Q: The target is ribonuclease VapC from Alphaproteobacteria, and the binder is an 89-residue minibinder.

Target sequence: MPIVIDCSVAANWCLPDEDEEVAGHALALVSVDGMLVPPLFWYELRNVLIVGERRQRIEAADVAAALRLVAALPTRVEPAHDETLLLGLARSYLLSVYDAAYLELAKRTRSPLATLDRTLRRAAAAEAVEVVT

Starting design: MDIEELFVLFIELYERLIENGSRRSTQFVKKLYRYVIKKFIKKDDDDDDDDDDDDDDDLHSESNLKIIIRQAIKAIIIAIELQEEEEEQ

Computed backbone of the complex, before any changes:
């Protein structure tokens, strides 16, 4: 069963920050089972990496390398979503539509979700979506 | 290839990457390296961690660790290739 990965986890893989055990665990799970992402994931990851470059946390060559390394992971992009479920999750948990997209995908596919965002993690637990720990 | 041979290859490749002094792709690779080391060492030690993660796939845990090591090797090779491309400029 592939793991739904949000941008906070993927960014943690790529940026020079504190080592989060959840993100390391998620990377190992993805290596075996693959990751499942909505299409917006790739734009969000690029945005976080570009912001990190502008703030001198990483260099431009590091952004290019990170994108190639993440792209080398076994990945499935799911372009479809359930509109009613998506908007319902966003309203019920006061999530951005972008955060709700990860939760909708995990819930609809019965896939585990990996996230470092506490609000998203709590919403996933309330929806009986398994959260990577 | 057995898991010890894969692990030795992984270590040799990682040392080559670090030996060149490059920091470039290293956060992703470093995090994957730390995970592989932790799991390989913990695989030899008794599992006394009482977290309730799903580990009922112990029959396949060596197979899973091999897959993780192969992914780590792939990441290191990509990082070495990117470093070599940059040096050609």
């Amino acid at each position: 069963m592939p793991i739904v990965i949000d941008c906070s986890v993927a960014a943690n893989w790529c940026l020079p920050d504190e080592d989060e055990e959840v993100a390391g665990h998620a990377l190992a799970l993805v290596s075996v089972d693959g990751m499942l992402v909505p299409p917006l994931f790739w734009y969000e990851l690029r945005n976080v990496l570009i912001v990190g470059e502008r703030r001198q946390r990483i260099e431009a060559a590091d952004v290019a390398a990170a994108l190639r390394l993440v792209a080398a992971l076994p990945t499935r992009v799911e372009p479809a979503h359930d509109e009613t479920l998506l908007l319902g999750l966003a309203r019920s948990y006061l999530l951005s539509v972008y955060d709700a997209a990860y939760l909708e995908l995990a819930k609809r596919t019965r896939s585990p979700l990996a996230t470092l965002d506490r609000t998203l993690r709590r919403a996933a637990a309330a929806e009986a979506v398994e959260v990577v720990t | 290839m057995d898991i010890e041979e894969l692990f030795v290859l992984f270590i040799e490749l990682y040392e080559r990457l670090i030996e060149n002094g490059s920091r470039r792709s290293t956060q992703f690779v470093k995090k994957l390296y730390r995970y592989v080391i932790k799991k390989f060492i913990k695989k030899d030690d008794d599992d006394d961690d009482d977290d309730d993660d799903d580990d009922d796939d112990d029959l396949h845990s060596e197979s899973n660790l091999k897959i993780i090591i192969r992914q780590a090797i792939k990441a290191i090779i990509i990082a070495i290739e990117l470093q070599e491309e940059e040096e050609e400029q």

How does this design sit on the target?

A: Two helices make the contacts. On helix 2, binder Phe28 nestles among target Trp13, Leu27, Leu69, Val70 and Leu73, while binder Arg34 and Lys38 form salt bridges with target Asp19 and Glu21. Helix 3 runs from target Val32 to target Arg68. All structures and outcomes here come from computation, with nothing measured. Swaps are always in the binder, and each variant is compared with the parent, the best design so far.

Q: What does Leu32Asp + Arg34Ser do on helix 2?

A: Computed binding goes down sharply. In the parent, Leu32 rests against target Leu27 and Arg34 pairs with target Asp19; the variant cannot be placed reliably. Putting a charge against a hydrocarbon and removing a salt bridge could both contribute.

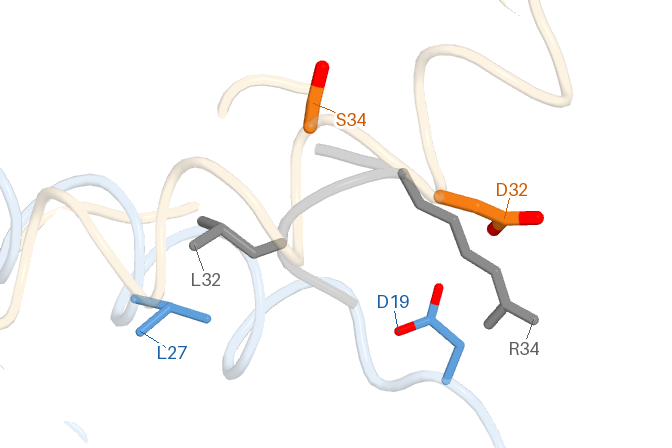
Leu32Asp + Arg34Ser overlaid on the parent's pose, with old side chains gray, new ones orange, and target Asp19 and Leu27 blue. These views use one predicted model apiece and draw its polar contacts as dashes; a bond that most other predictions lack is treated as absent in the text.

Q: And Phe28Gln, on the same helix?

A: It scores below the parent. Glutamine keeps the backbone hydrogen bond with target Trp13 and adds a bond to target Ala66, but loses target Leu27, Val70 and Leu73. The polar contact apparently cannot replace that hydrophobic coverage.

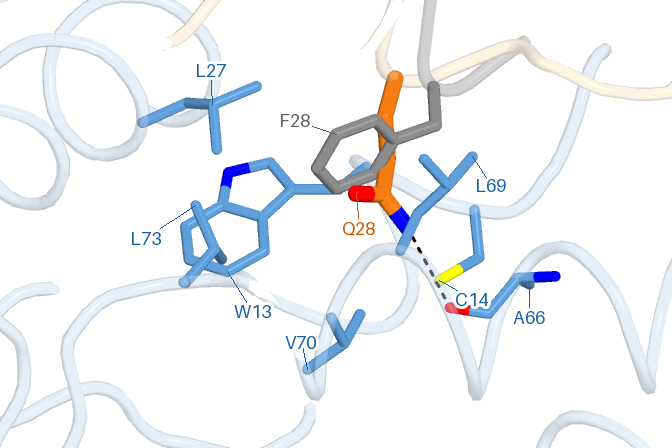
Phe28Gln among target Trp13, Leu27, Ala66, Leu69, Val70 and Leu73.

Q: What about Asn64Asp + Lys74Arg on helix 3?

A: The pair is predicted to be neutral, so the parent stays. Binder position 64 still meets target Val32, and arginine preserves lysine's hydrogen bond to the backbone of target Ala72 while adding some packing there.

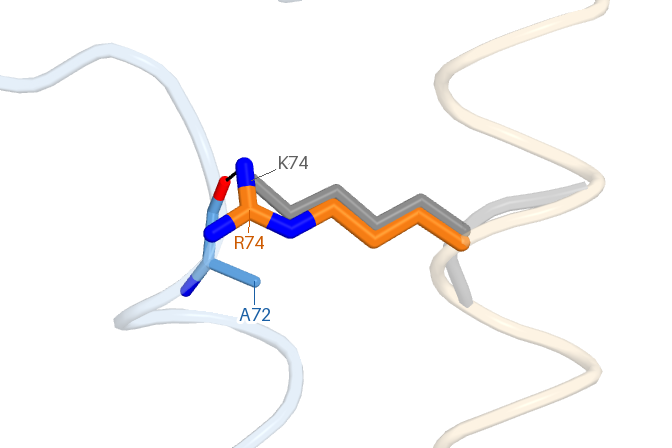
Lys74Arg beside target Ala72.

Q: How does Arg24Ile + Lys74Glu fare?

A: It scores level with the parent. On helix 2, Ile24 keeps arginine's contact with target Asp62 and adds target Ile58 and Ala66. However, Glu74 lets go of target Ala72, and binder Phe28 and Lys31 lose some contacts. Gains and losses may cancel.

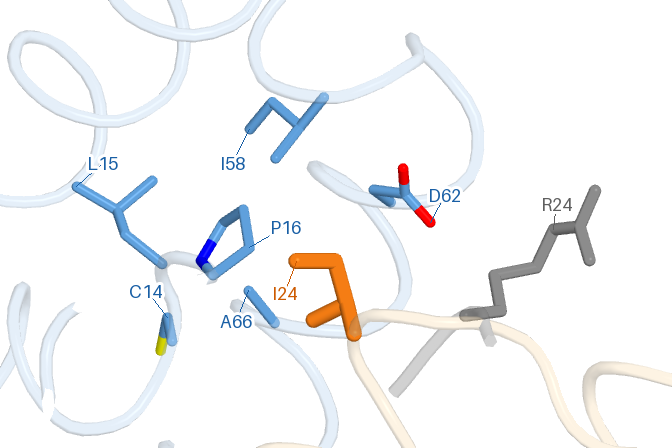
Arg24Ile near target Ile58, Asp62 and Ala66, with the parent overlaid on the new pose.

Q: What happens with Lys31Leu + Gln71Leu, one on each helix?

A: The modelled interaction gets weaker. The parent's Lys31 hydrogen-bonds to target Asn12 and Leu15, and its Gln71 to the backbone of target Ala72. Leucine side chains cannot make those bonds, a plausible cause, though the variant's placement is too uncertain to tell.

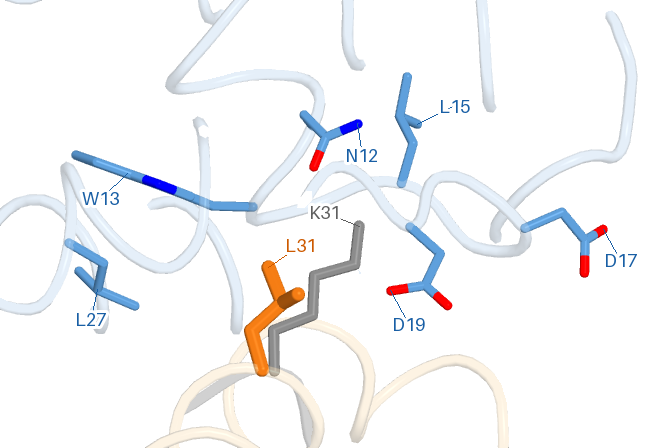
Lys31Leu with target Asn12, Trp13 and Leu15.

Q: And Ile68Met on helix 3?

A: Computed binding holds steady. Methionine lies against target Ala28 and Val32 as isoleucine does, suggesting that either hydrophobic shape serves.

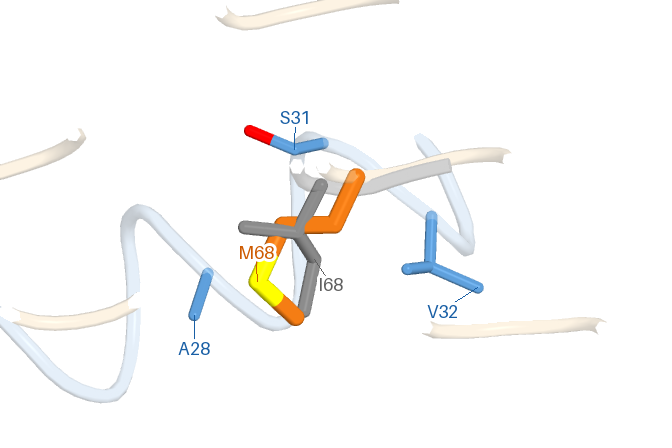
Ile68Met beside target Ala28, Ser31 and Val32.

Q: What comes of Lys74Glu + Glu88Gln?

A: The modelled interface is about as good as before. Glu74 only grazes target Ala72, dropping the hydrogen bond, and binder position 88 has no lasting contact either way. That bond seems dispensable.

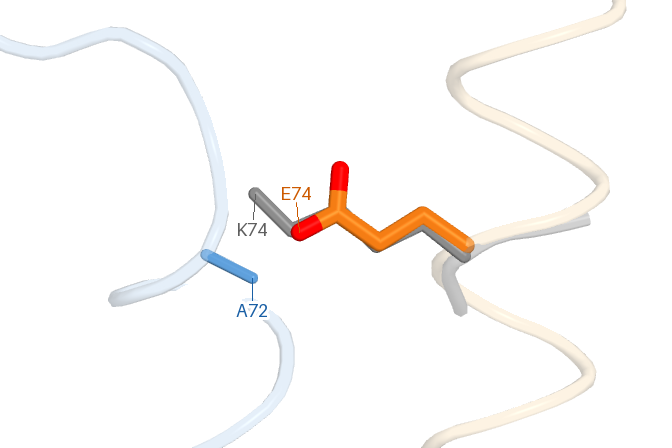
Lys74Glu near target Ala72.

Q: How about Arg24Val + Leu82Ile?

A: Computed binding goes up, and this variant becomes the parent. Val24 reaches target Ile58 and Ala66 as well as target Asp62, while Ile82 on helix 3 keeps leucine's contacts with target Ala65 and Arg68. The added nonpolar contact may help, despite some losses at binder Phe28 and Lys31. Yet Ile24 reaches the same residues in a neutral variant, and neither swap here appears alone.

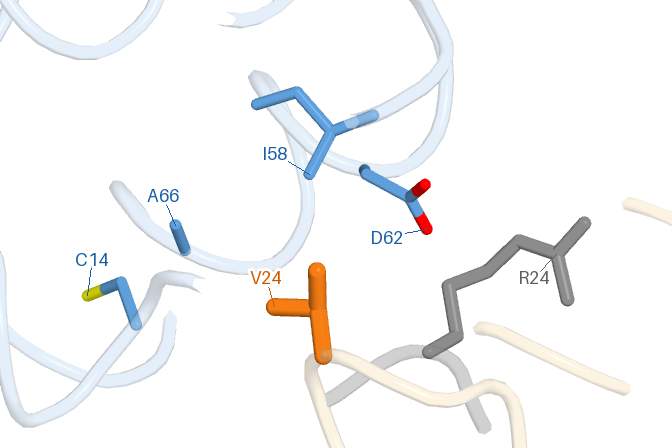
Arg24Val near target Ile58, Asp62 and Ala66, with the earlier binder overlaid on the new pose.

Q: What does Ile68Thr do?

A: It is predicted to be deleterious. Isoleucine sits firmly against target Val32, whereas threonine only brushes target Ala28, Ser31 and Val32. Since methionine is tolerated, this site probably needs a larger, nonpolar side chain.

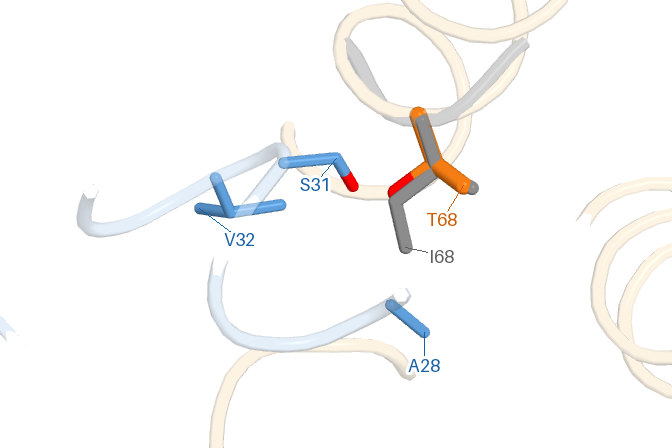
Ile68Thr with target Ala28, Ser31 and Val32.

Q: And Phe28Ile + Ile82Leu?

A: Computed binding is essentially unchanged. Ile28 holds target Trp13, Leu27 and Leu69, trading target Leu73 for Val70, and Leu82 keeps target Ala65 and Arg68. Set beside the glutamine result, this suggests that hydrophobicity matters more than an aromatic ring at binder position 28.

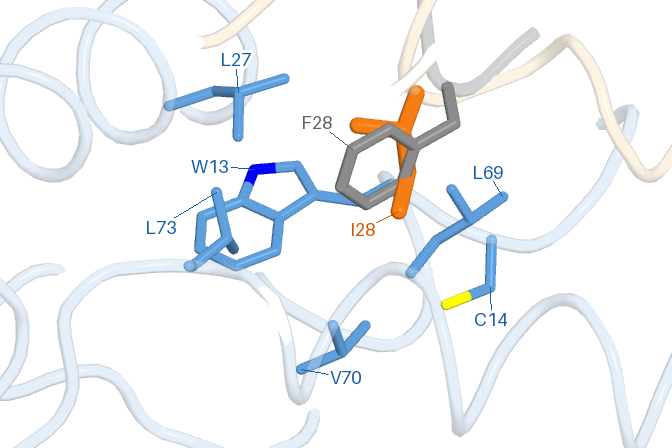
Phe28Ile among target Trp13, Leu27, Leu69, Val70 and Leu73.

Q: What about Ala75Ile + Ile78Leu on helix 3?

A: The modelled interface improves, and both swaps carry forward. Leu78 adds target Arg68 to the existing contact with target Leu69. Ile75 skims target Leu69 and Leu73, where alanine skims only the former. Fuller hydrophobic coverage of this target helix may outweigh the hydrogen bonds that binder Gln71 and Lys74 lose to target Ala72, though the credit cannot be divided.

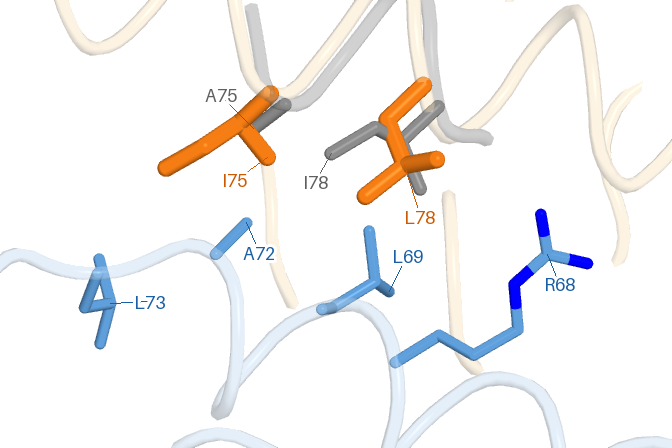
Ala75Ile + Ile78Leu facing target Arg68, Leu69, Ala72 and Leu73.

Q: How does Arg23Gly + Gln71Phe compare?

A: It scores below the new parent. Phe71 extends beyond target Ser31 to target Leu73 and Pro74, and Gly23 replaces an arginine with no stable contact. Elsewhere, binder Val24 loses target Ile58 and binder Asn64 loses target Val32. Glycine may loosen helix 2, or the ring may shift the fit.

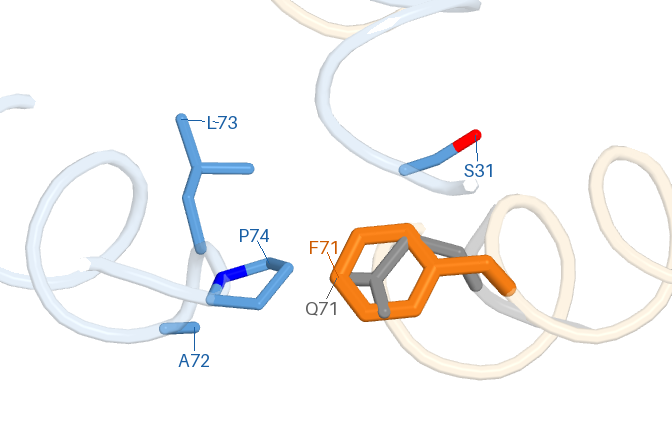
Gln71Phe beside target Ser31, Leu73 and Pro74.

Q: What is the effect of Tyr35Gly + Leu78Gln?

A: The modelled interaction gets much weaker. The parent's Tyr35, on helix 2, leans on target Ala28, and its Leu78 on target Arg68 and Leu69. Both replacements make only glancing contacts. Losing packing on both helices probably explains the drop.

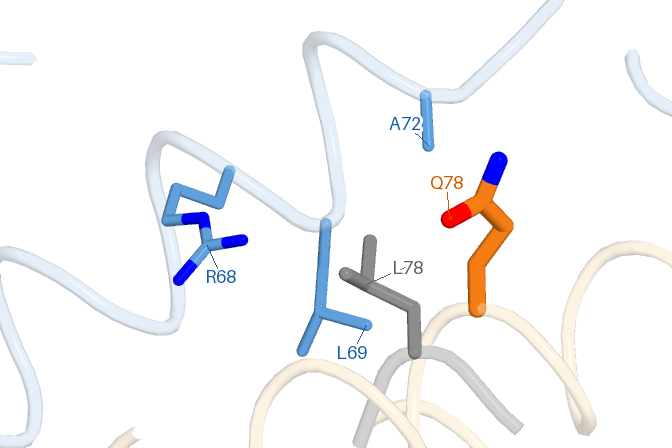
Leu78Gln near target Arg68, Leu69 and Ala72.

Q: And Gln71Lys + Leu78Trp?

A: This variant scores far below the parent. Lys71 still meets target Ser31, and Trp78 keeps leucine's partners while adding target Ala72 and a hydrogen bond to the backbone of target Arg68. Those contacts do not explain the fall. Binder Asn64 and Ile68 both lose target Val32, however, so the bulk or the new charge may displace helix 3.

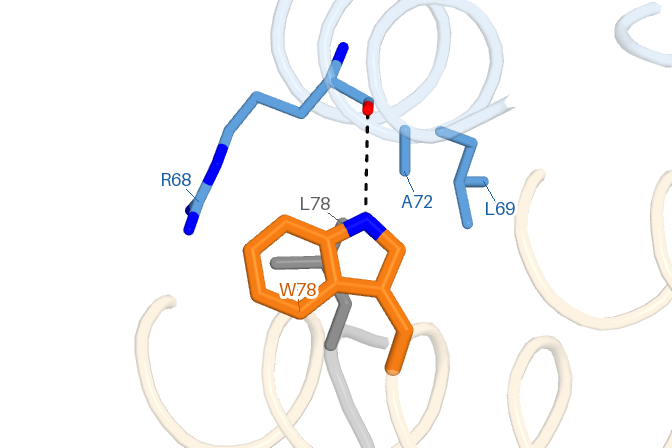
Leu78Trp near target Arg68, Leu69 and Ala72.

Q: What does Arg23Tyr + Asn64Ile give?

A: Computed binding goes down. Tyr23 finds target Pro16, a contact arginine lacks, but Ile64 scarcely reaches target Val32, where asparagine sits closely. That loosening may outweigh the gain.

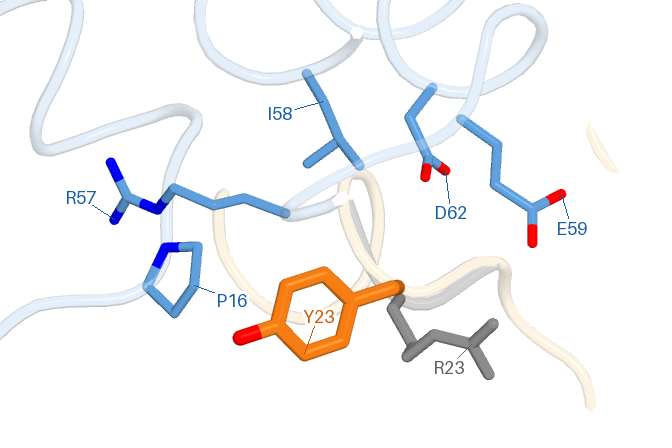
Arg23Tyr with target Pro16, Arg57, Ile58 and Asp62.

Q: How about Ser25Gln + Glu85Val?

A: The modelled interface deteriorates. Binder position 25, on helix 2, only brushes target Ala65 and Leu69 with either residue. On helix 3, Val85 gives up the salt bridge to target Arg68, the likelier cause, although it is not isolated.

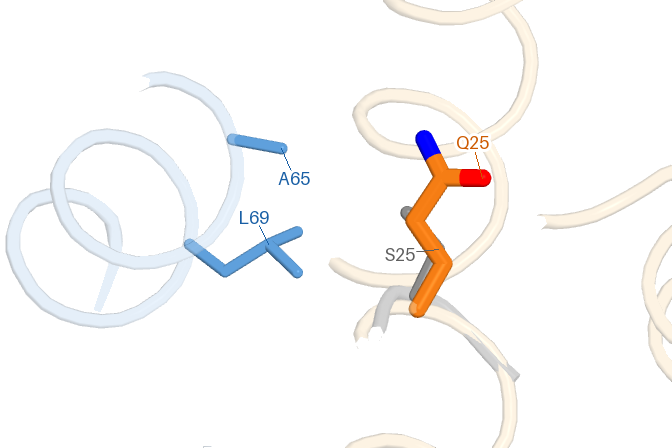
Ser25Gln near target Ala65 and Leu69.

Q: And Arg34Lys + Glu86Asp?

A: The pair is predicted to be neutral and is not kept. Both swaps conserve charge: Lys34 maintains the salt bridge to target Asp19, and binder position 86 remains at the fringe of target Ala61.

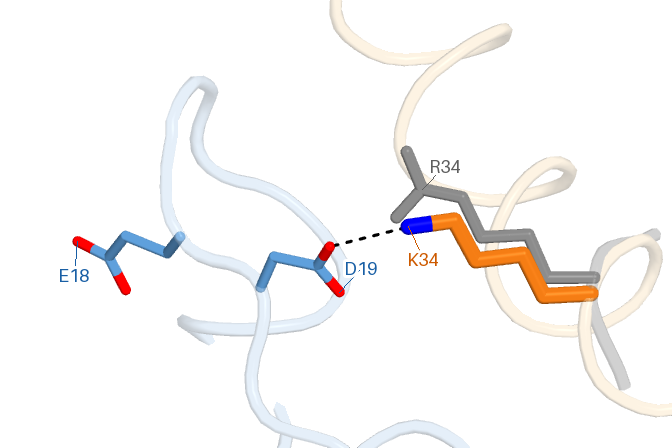
Arg34Lys beside target Glu18 and Asp19.

Q: What happens with Leu32Phe?

A: The modelled interaction gets stronger, and the swap is kept. Phenylalanine rests on target Leu27, as leucine does. Nearby, binder Gln27 gains packing and a hydrogen bond with target Leu15, and binder Lys31 moves its bond from the backbone of target Asn12 to the side chain. The larger ring may seat helix 2 more snugly.

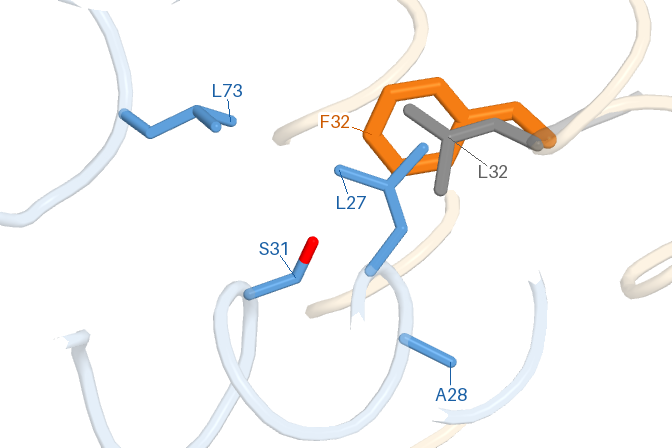
Leu32Phe among target Leu27, Ala28, Ser31 and Leu73.

Q: Which design comes out best overall?

A: The one carrying Arg24Val + Leu32Phe + Ala75Ile + Ile78Leu + Leu82Ile. It scores far above the start, and its interface is predicted with confidence.

Final design: MDIEELFVLFIELYERLIENGSRVSTQFVKKFYRYVIKKFIKKDDDDDDDDDDDDDDDLHSESNLKIIIRQAIKIIILAIEIQEEEEEQ

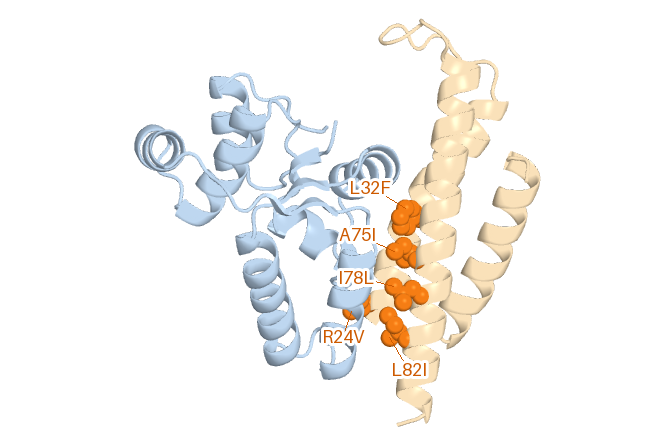
The final complex, with the target pale blue, the binder pale orange and side chains that differ from the start as orange spheres.

Q: What does this target want from a binder?

A: The predictions favor a hydrophobic center spread across both helices. Single swaps give the clearest evidence: binder position 28 prefers phenylalanine to glutamine beside target Trp13, position 32 prefers phenylalanine to leucine against target Leu27, and position 68 takes isoleucine or methionine against target Val32. Paired swaps suggest that isoleucine also serves at binder position 28, and they support Val24 near target Ile58, with Ile75, Leu78 and Ile82 along the helix bearing target Leu69.

Around that center, the favored designs keep polar partners: binder Lys31 for target Asn12, Gln71 beside target Ser31, a positive residue at binder position 34 for target Asp19, and binder Glu85 for target Arg68. Binder position 74 tolerates either charge.

The predictions disfavor polar replacements at binder positions 28 and 68. With less certainty about the individual swaps, they also disfavor aspartate at 32, glutamine or tryptophan at 78, and glycine in helix 2. Extra contacts at one spot are no guarantee, since several variants that add them while loosening the hold on target Val32 score below their parent.